# Fitting a minibinder to a uracil-DNA glycosylase-like domain

Hydroxyl groups, exposed backbone and positive charges lie beside small nonpolar patches at this site, so a binder must replace the water around polar groups while also packing closely. The target is a uracil-DNA glycosylase-like domain-containing protein from Nitrobacteraceae, and the binder is a helical protein of 65 residues. All structures and binding effects here are inferred by computation, not observed.

Target sequence: MTDVLSDLLQHSLRIVLCGTAAGTTSAAERAYYAHRQNKFWKILHETGLTPELLRPNQYRNLLQYRIGLTDLVKAGVGMDRATLPKLTAVDRARLSNAIATFRPRFLAFTSKTAGEKFFDSKRDYGEQLEPIGDTRVWILPSTSGAANGSWRPEIWHRFADEVRAANARESH

Starting binder: MLTPEERERIREALKRLMDENLSRAERRAILREAFEIAGLGKQFDDLDDETAAEALSMLTGDDFF

Predicted complex (target, then binder):
Amino acid sequence: MTDVLSDLLQHSLRIVLCGTAAGTTSAAERAYYAHRQNKFWKILHETGLTPELLRPNQYRNLLQYRIGLTDLVKAGVGMDRATLPKLTAVDRARLSNAIATFRPRFLAFTSKTAGEKFFDSKRDYGEQLEPIGDTRVWILPSTSGAANGSWRPEIWHRFADEVRAANARESH
Amino acid sequence: MLTPEERERIREALKRLMDENLSRAERRAILREAFEIAGLGKQFDDLDDETAAEALSMLTGDDFF
């Protein structure tokens, strides 16, 4: 079974952003966060993590800004009632192995759901106490249009500020 | 598994949640209705708004992600 969306990963990344799984629009367009109601591309630009507003079909350009993309679940769109609450050990290990291989400065889950599935526990937004190796881990508010009532852009801004602060320290 | 009717009713609830003018109380009412349709009403009270909306999207396979 092939991945719905291939990982966008390489060495020397500042950030890897990780969602739960591709949705139907993103799968159909073969582009991350492709639904027009998704705030992902807008918040990346508003926080200054990207210097321009990228369209979903330009997602490969994120590598120029040292930003990568993945998801917890790569094969399939949606989940049935029986599998919805739990990430498999294989899926969790796959992400952990990718982070151990590419060693980005930050891993950020793009929703509370993604973070809670990875950690298998209730979590709050923000930086998590448990890094993966030297990779710092954050949980960010969902950019989904369905989560508009929960949207907290100030947490994305705090994340971006911390990424920039860490990058400045690396240069010294 | 959701029936086709259940899936469509839940998809309509997800579309209603896109309205940025809804109050939190209105959003939670829509979310609860959708969870009841899915037969998951007991699980709803333990979820916050974000995780509830994402659970429904995952159940239908429909994305607003």

Each variant carries binder mutations made in the parent, meaning the best design so far.

## Helix 1, helix 4 and the tail

Does binding survive L17I intact? Yes, it is predicted to. Leucine and isoleucine at this helix 1 position both merely graze target A146, so the different branching probably matters little. The starting design remains the parent.

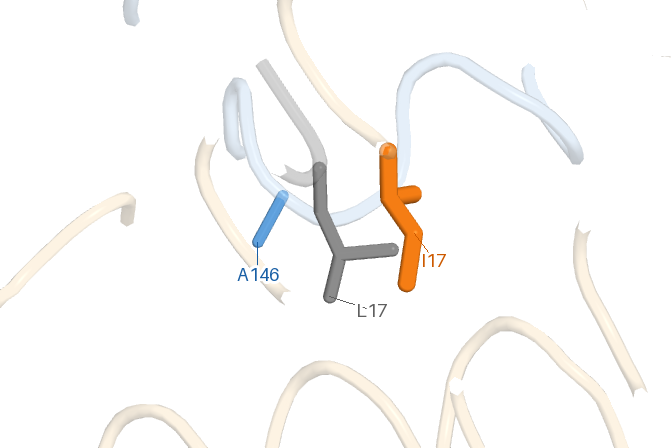
L17I beside target A146, with the old side chain gray, the new one orange and the target blue. Here and below, any dashes link polar atoms that lie close in one sampled model; some don't hold up in repeat predictions, and the text doesn't count them.

Does E50Y/G61S improve on the parent? No, predicted binding declines. In helix 4, E50 hydrogen-bonds to target Y125 and the backbone of target K112 and S142, while loop residue G61 hardly meets the target. The variant cannot be placed reliably. Losing the glutamate's bonds is a plausible cause, but the mutations are not separated.

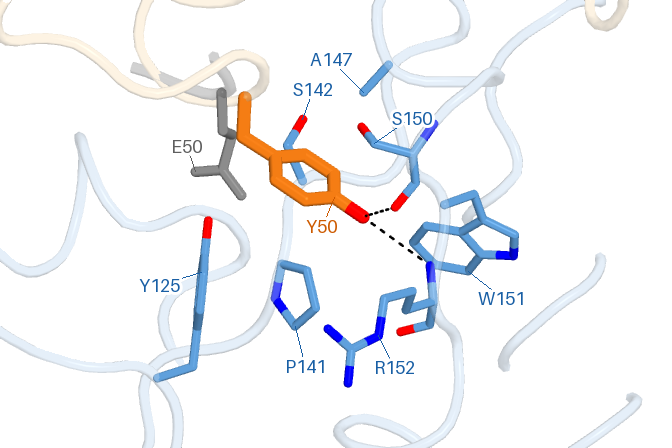
E50Y near target Y125, S142 and S150.

Does M58L/F65H bind more tightly or more loosely? More tightly, in the model. L58 in helix 4 keeps a backbone hydrogen bond to target M79, while its packing shifts from target M79 and K117 to T20 and L84. In the C-terminal tail, residue 65 leaves target N38 and S144 to lie against G19, A21 and Y33, its backbone bonding to target S26. Binder G61 gains a backbone bond to target T24, though F64 loses contacts with target H35 and G145. Either mutation could be responsible, and both carry forward.

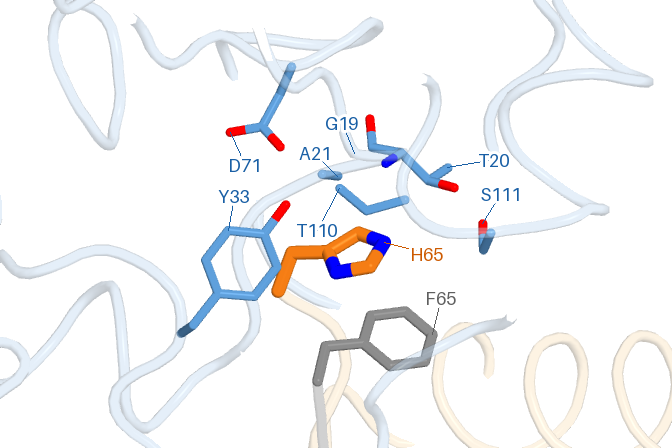
F65H near target G19, A21 and Y33.

Is L14F/L17M a gain or a loss? A predicted loss. Both helix 1 leucines lightly brush the target around A146. M17 still does, but F14 finds no lasting contact. Such faint contacts do not explain the decline.

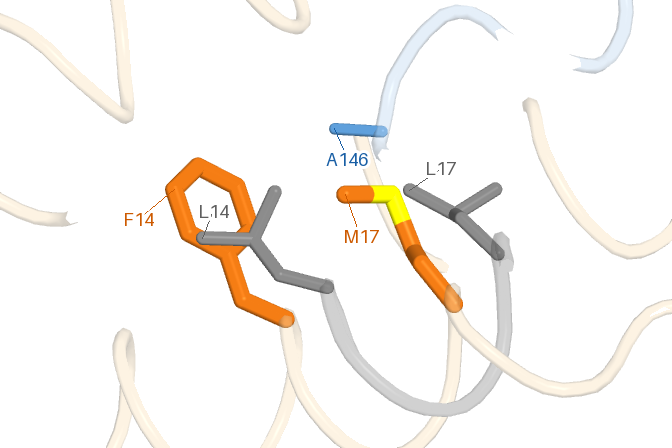
L14F/L17M beside target A146.

What is the verdict on E50Q? Strongly detrimental, by prediction. Glutamine has nearly the shape of glutamate, yet the variant has no dependable placement. Target Y125 and the backbone at K112 and S142 probably favor a charged carboxylate, whose oxygens both accept hydrogen bonds.

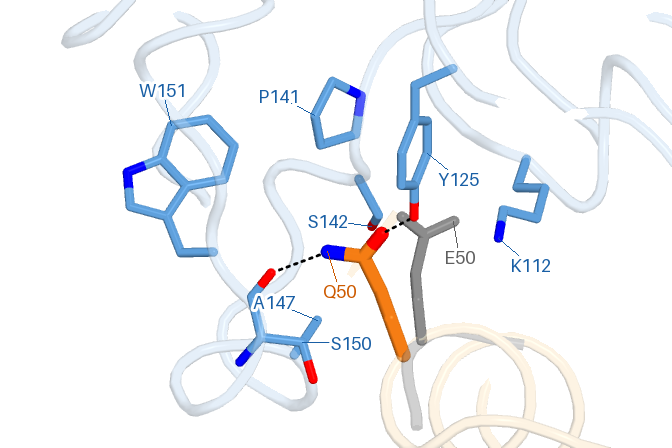
E50Q near target K112, Y125 and S142.

## Helix 4, its flanking loops and the helix 1 edge

True or false: L47Y changes binding very little? False; predicted binding improves. L47, in the loop before helix 4, has no persistent target contact, whereas tyrosine just reaches target L84. The larger ring may cover a little nonpolar surface, though so light a touch hardly explains the gain. Y47 joins the parent.

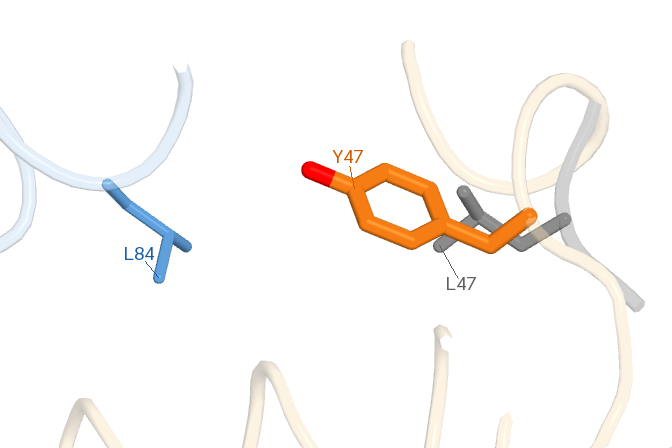
L47Y beside target L84.

Does binding survive M18N/H65W intact? No, it is predicted to weaken. N18 hydrogen-bonds to target N148 but lacks methionine's packing against target Q37 and G145. In this parent, H65 nestles by target A21 and Y33 and hydrogen-bonds to target D71; the bulkier tryptophan lies instead along target S144, G145 and A146. Binder E54 also loses its bond to target S111. Either mutation may contribute.

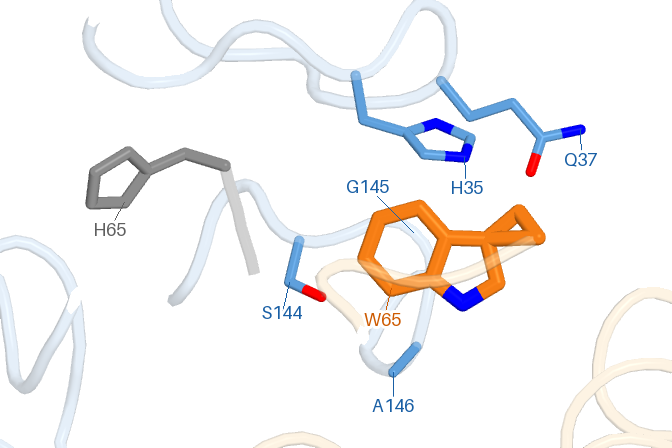
H65W near target S144, G145 and A146, with the parent overlaid on the variant's pose.

Does A55I improve on the parent? No, computed binding declines. Both side chains rest against target L84, but binder T51 loses its packing with target K112. The larger, branched residue may nudge helix 4 out of position.

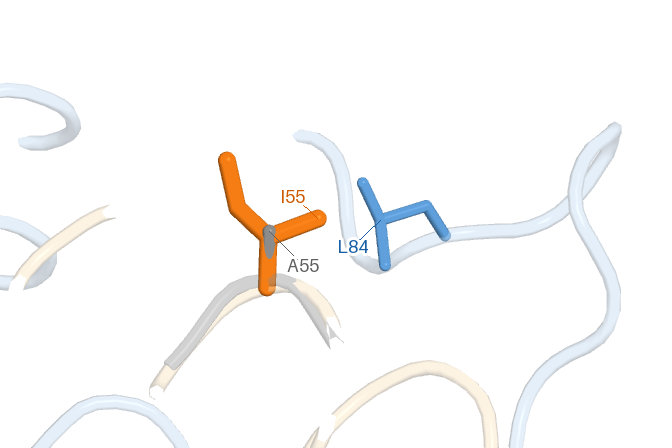
A55I beside target L84.

Does T51E/H65F bind more tightly or more loosely? Neither; it is expected to bind about as well. E51 retains packing with target K112 and forms a salt bridge to target K122, but approaches the like charge of target E116. F65 keeps packing against target A21 without histidine's hydrogen bonds. Gains and losses may cancel, and the parent stands.

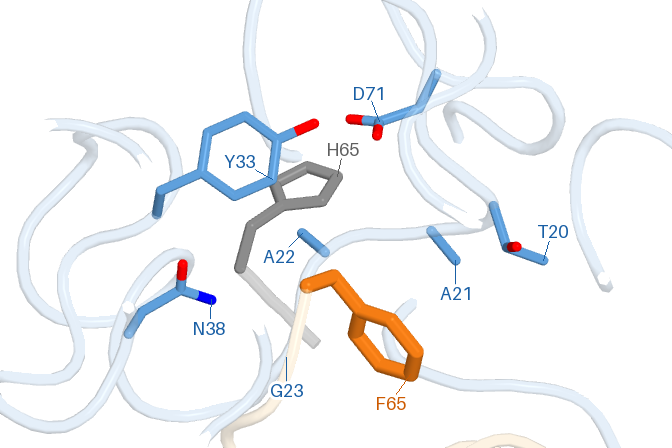
H65F near target A21, Y33 and D71.

Is L58E/H65F a gain or a loss? A loss, the model suggests. E58 gains a salt bridge to target K117 but gives up packing with target T20 and M79. F65 trades histidine's contacts for a backbone bond to target N38. Despite another new salt bridge, from binder R7 to target D80, putting a charge in leucine's partly nonpolar seat may cost too much.

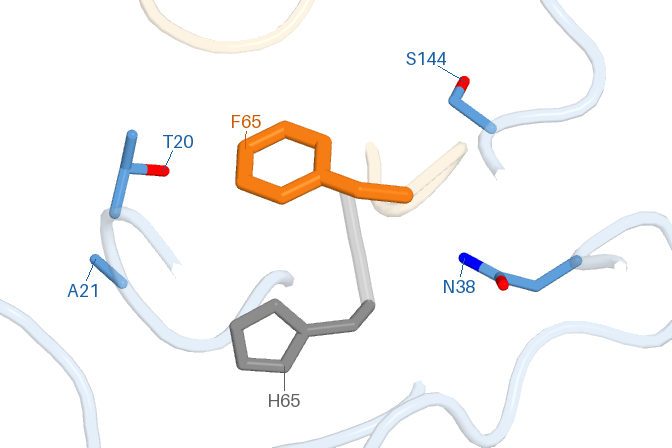
H65F near target N38 and S144, with the parent overlaid on the variant's pose.

What is the verdict on L17P? Severely detrimental to predicted binding. L17 only skims target G145 and A146, but proline lacks a backbone NH and probably distorts helix 1. Consistent with that, neighboring M18 loses its packing against target Q37 and G145.

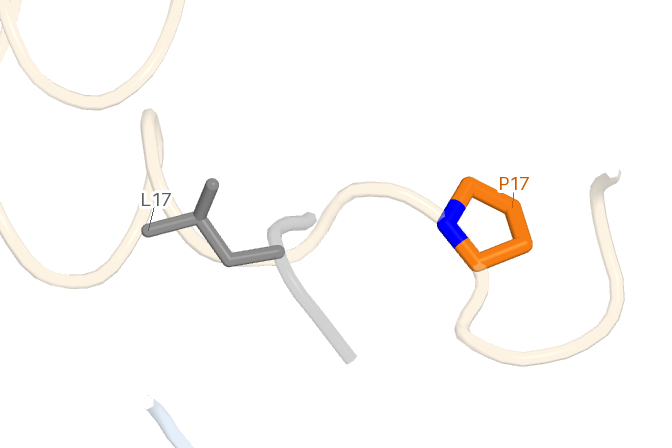
L17P, with the parent overlaid on the variant's pose and no target residue near enough to draw.

True or false: E50I/E54N changes binding very little? False; modelled binding deteriorates sharply, with no reliable placement. Isoleucine cannot make E50's side-chain hydrogen bonds, and asparagine may be too short to reproduce those from E54 to target T20 and S111. Their separate costs are unknown.

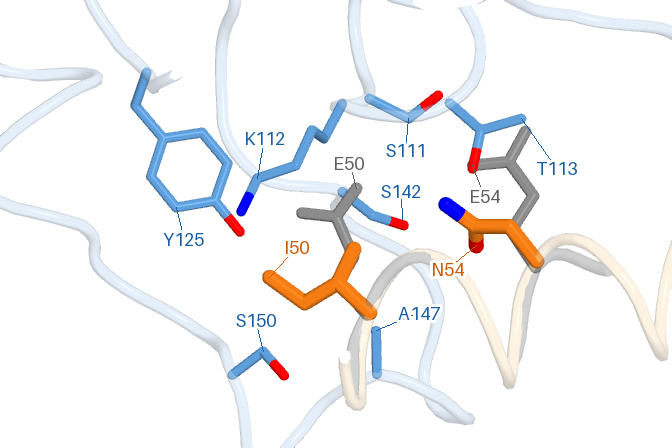
E50I/E54N laid onto the parent's pose, near target S111, K112 and Y125.

Does binding survive G61Q intact? No, it weakens in the prediction. Glycine's backbone bond to target T24 gives way to a bond from glutamine to the backbone of target V77. Glycine may permit a loop shape that glutamine adopts less easily.

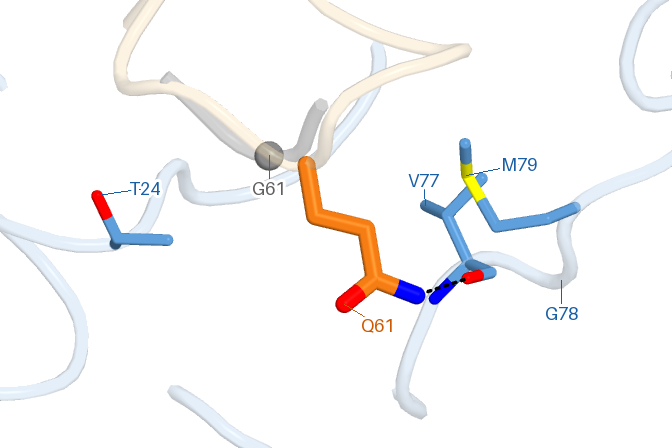
G61Q near target T24 and V77.

Does T51F/L58E improve on the parent? No, predicted binding falls steeply. T51 lies against target K112, and L58 against target T20, M79 and L84. Added bulk at one site and charge at the other could both interfere, but the variant's position is too uncertain to tell.

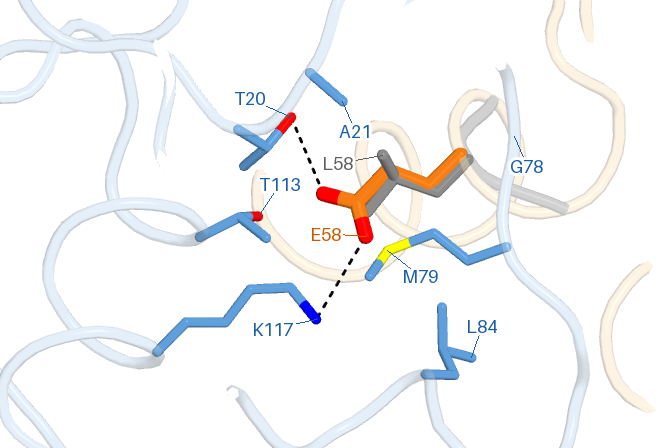
L58E near target T20, M79, L84 and K117.

Does H65F alone bind more tightly or more loosely? Neither, by prediction, so histidine stays. Phenylalanine only brushes the region around target A21 and Y33, but binder D63 gains contacts with target G23 and S26, perhaps compensating. This points to L58E as the likely liability in L58E/H65F.

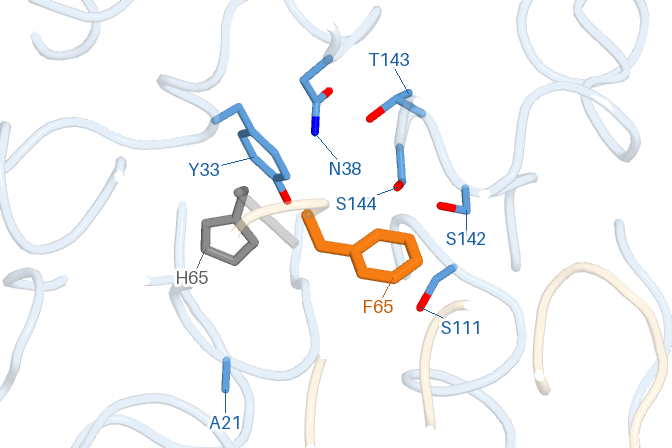
H65F near target A21, Y33 and S144.

Is M18E/D62A a gain or a loss? A predicted gain. E18 preserves methionine's packing with target Q37 and G145 and its backbone bond to target N148. A62 removes a charge from the loop where it grazes target T24. Binder L14 now packs against target A146, while backbone bonds to target R81 and M79 disappear. These contacts neither explain the gain clearly nor single out one mutation. Both enter the parent.

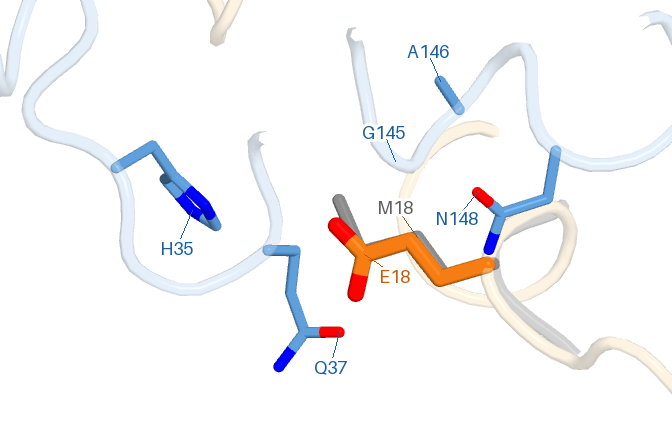
M18E near target Q37, G145 and N148.

## The contact face of helix 4 and the tail

What is the verdict on E50W/H65Y? Highly detrimental in the model, which finds no trustworthy arrangement. Tryptophan cannot mimic the carboxylate's bonds to target K112, Y125 and S142. That probably matters most, although tyrosine may also disturb the tail's contacts with target S26 and Y33.

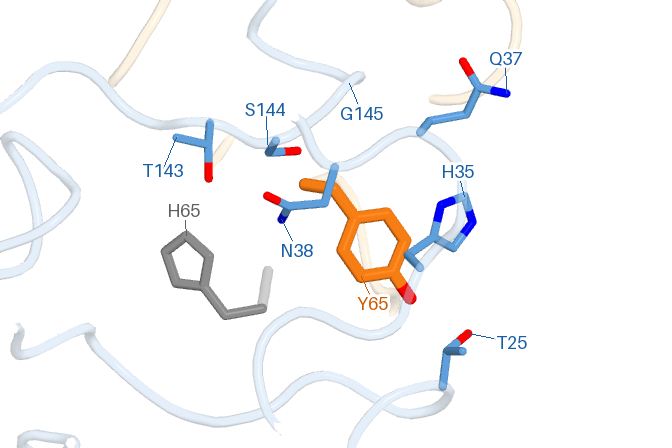
H65Y laid onto the parent's pose, near target H35, N38 and S144.

True or false: E50K/L58E changes binding very little? False; predicted binding deteriorates greatly. Lysine offers hydrogen-bond donors where E50 supplies acceptors, and glutamate brings charge where L58 meets target T20 and P85. Both are plausible causes, but the new contacts cannot be assigned.

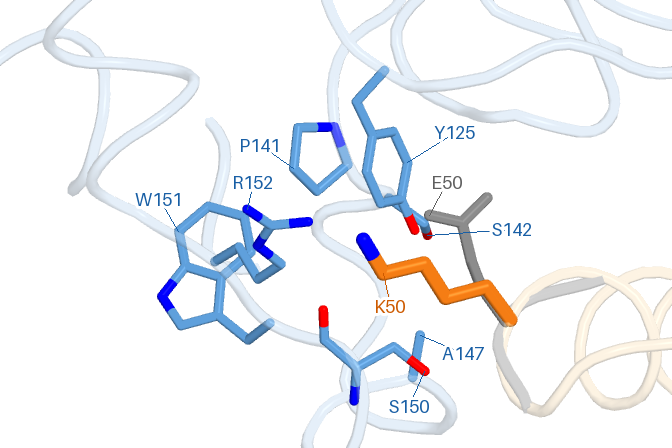
E50K laid onto the parent's pose, near target Y125, S142 and R152.

Does binding survive L58M intact? No, it is expected to weaken, so leucine stays. Methionine retains packing with target T20 and P85 and also reaches target K117, so lost contacts are not the explanation. Leucine may fit better or sacrifice less flexibility, and it plausibly contributes to the earlier M58L/F65H gain.

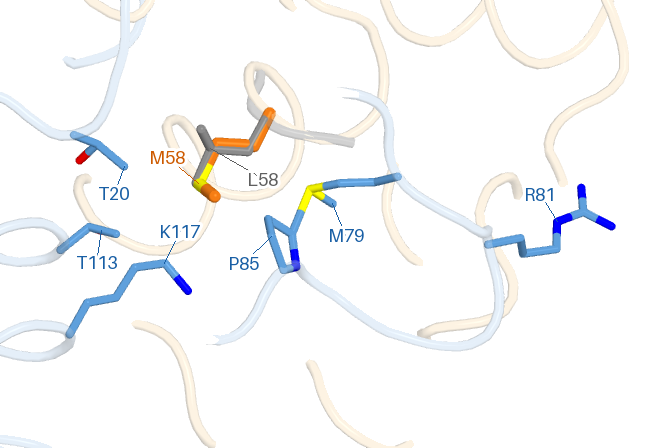
L58M near target T20, P85 and K117.

## The whole interface

The best design carries M18E/L47Y/M58L/D62A/F65H. It is predicted to bind far better than the starting binder, and its interface is modelled with confidence.

Best binder: MLTPEERERIREALKRLEDENLSRAERRAILREAFEIAGLGKQFDDYDDETAAEALSLLTGADFH

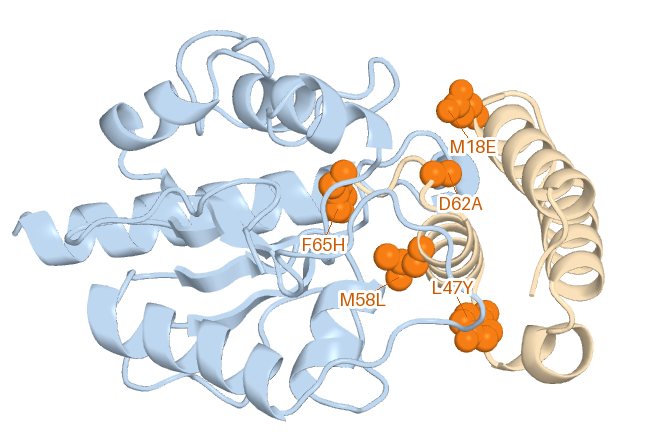
The whole complex, with the target pale blue, the binder pale orange and the mutated side chains as orange spheres.

The predictions favor an interface built on helix 4. Its clearest requirement is glutamate at binder position 50, bonding to target Y125 and the backbone of target K112 and S142. E54 adds bonds to target T20 and S111, though it is never tested alone. Further along, a small A55 and a nonpolar L58 suit the surface around target L84, P85 and T20, and the binder's aromatic Y47 also comes to pack against target L84.

At the edges, the predictions favor glycine at 61 and leucine or isoleucine at 17. E18 and A62 are supported as a pair, while position 65 accepts histidine or phenylalanine. They argue against replacing E50, even with glutamine, and against isoleucine at 55, proline at 17, or a negative charge at 58, even one that gains a salt bridge.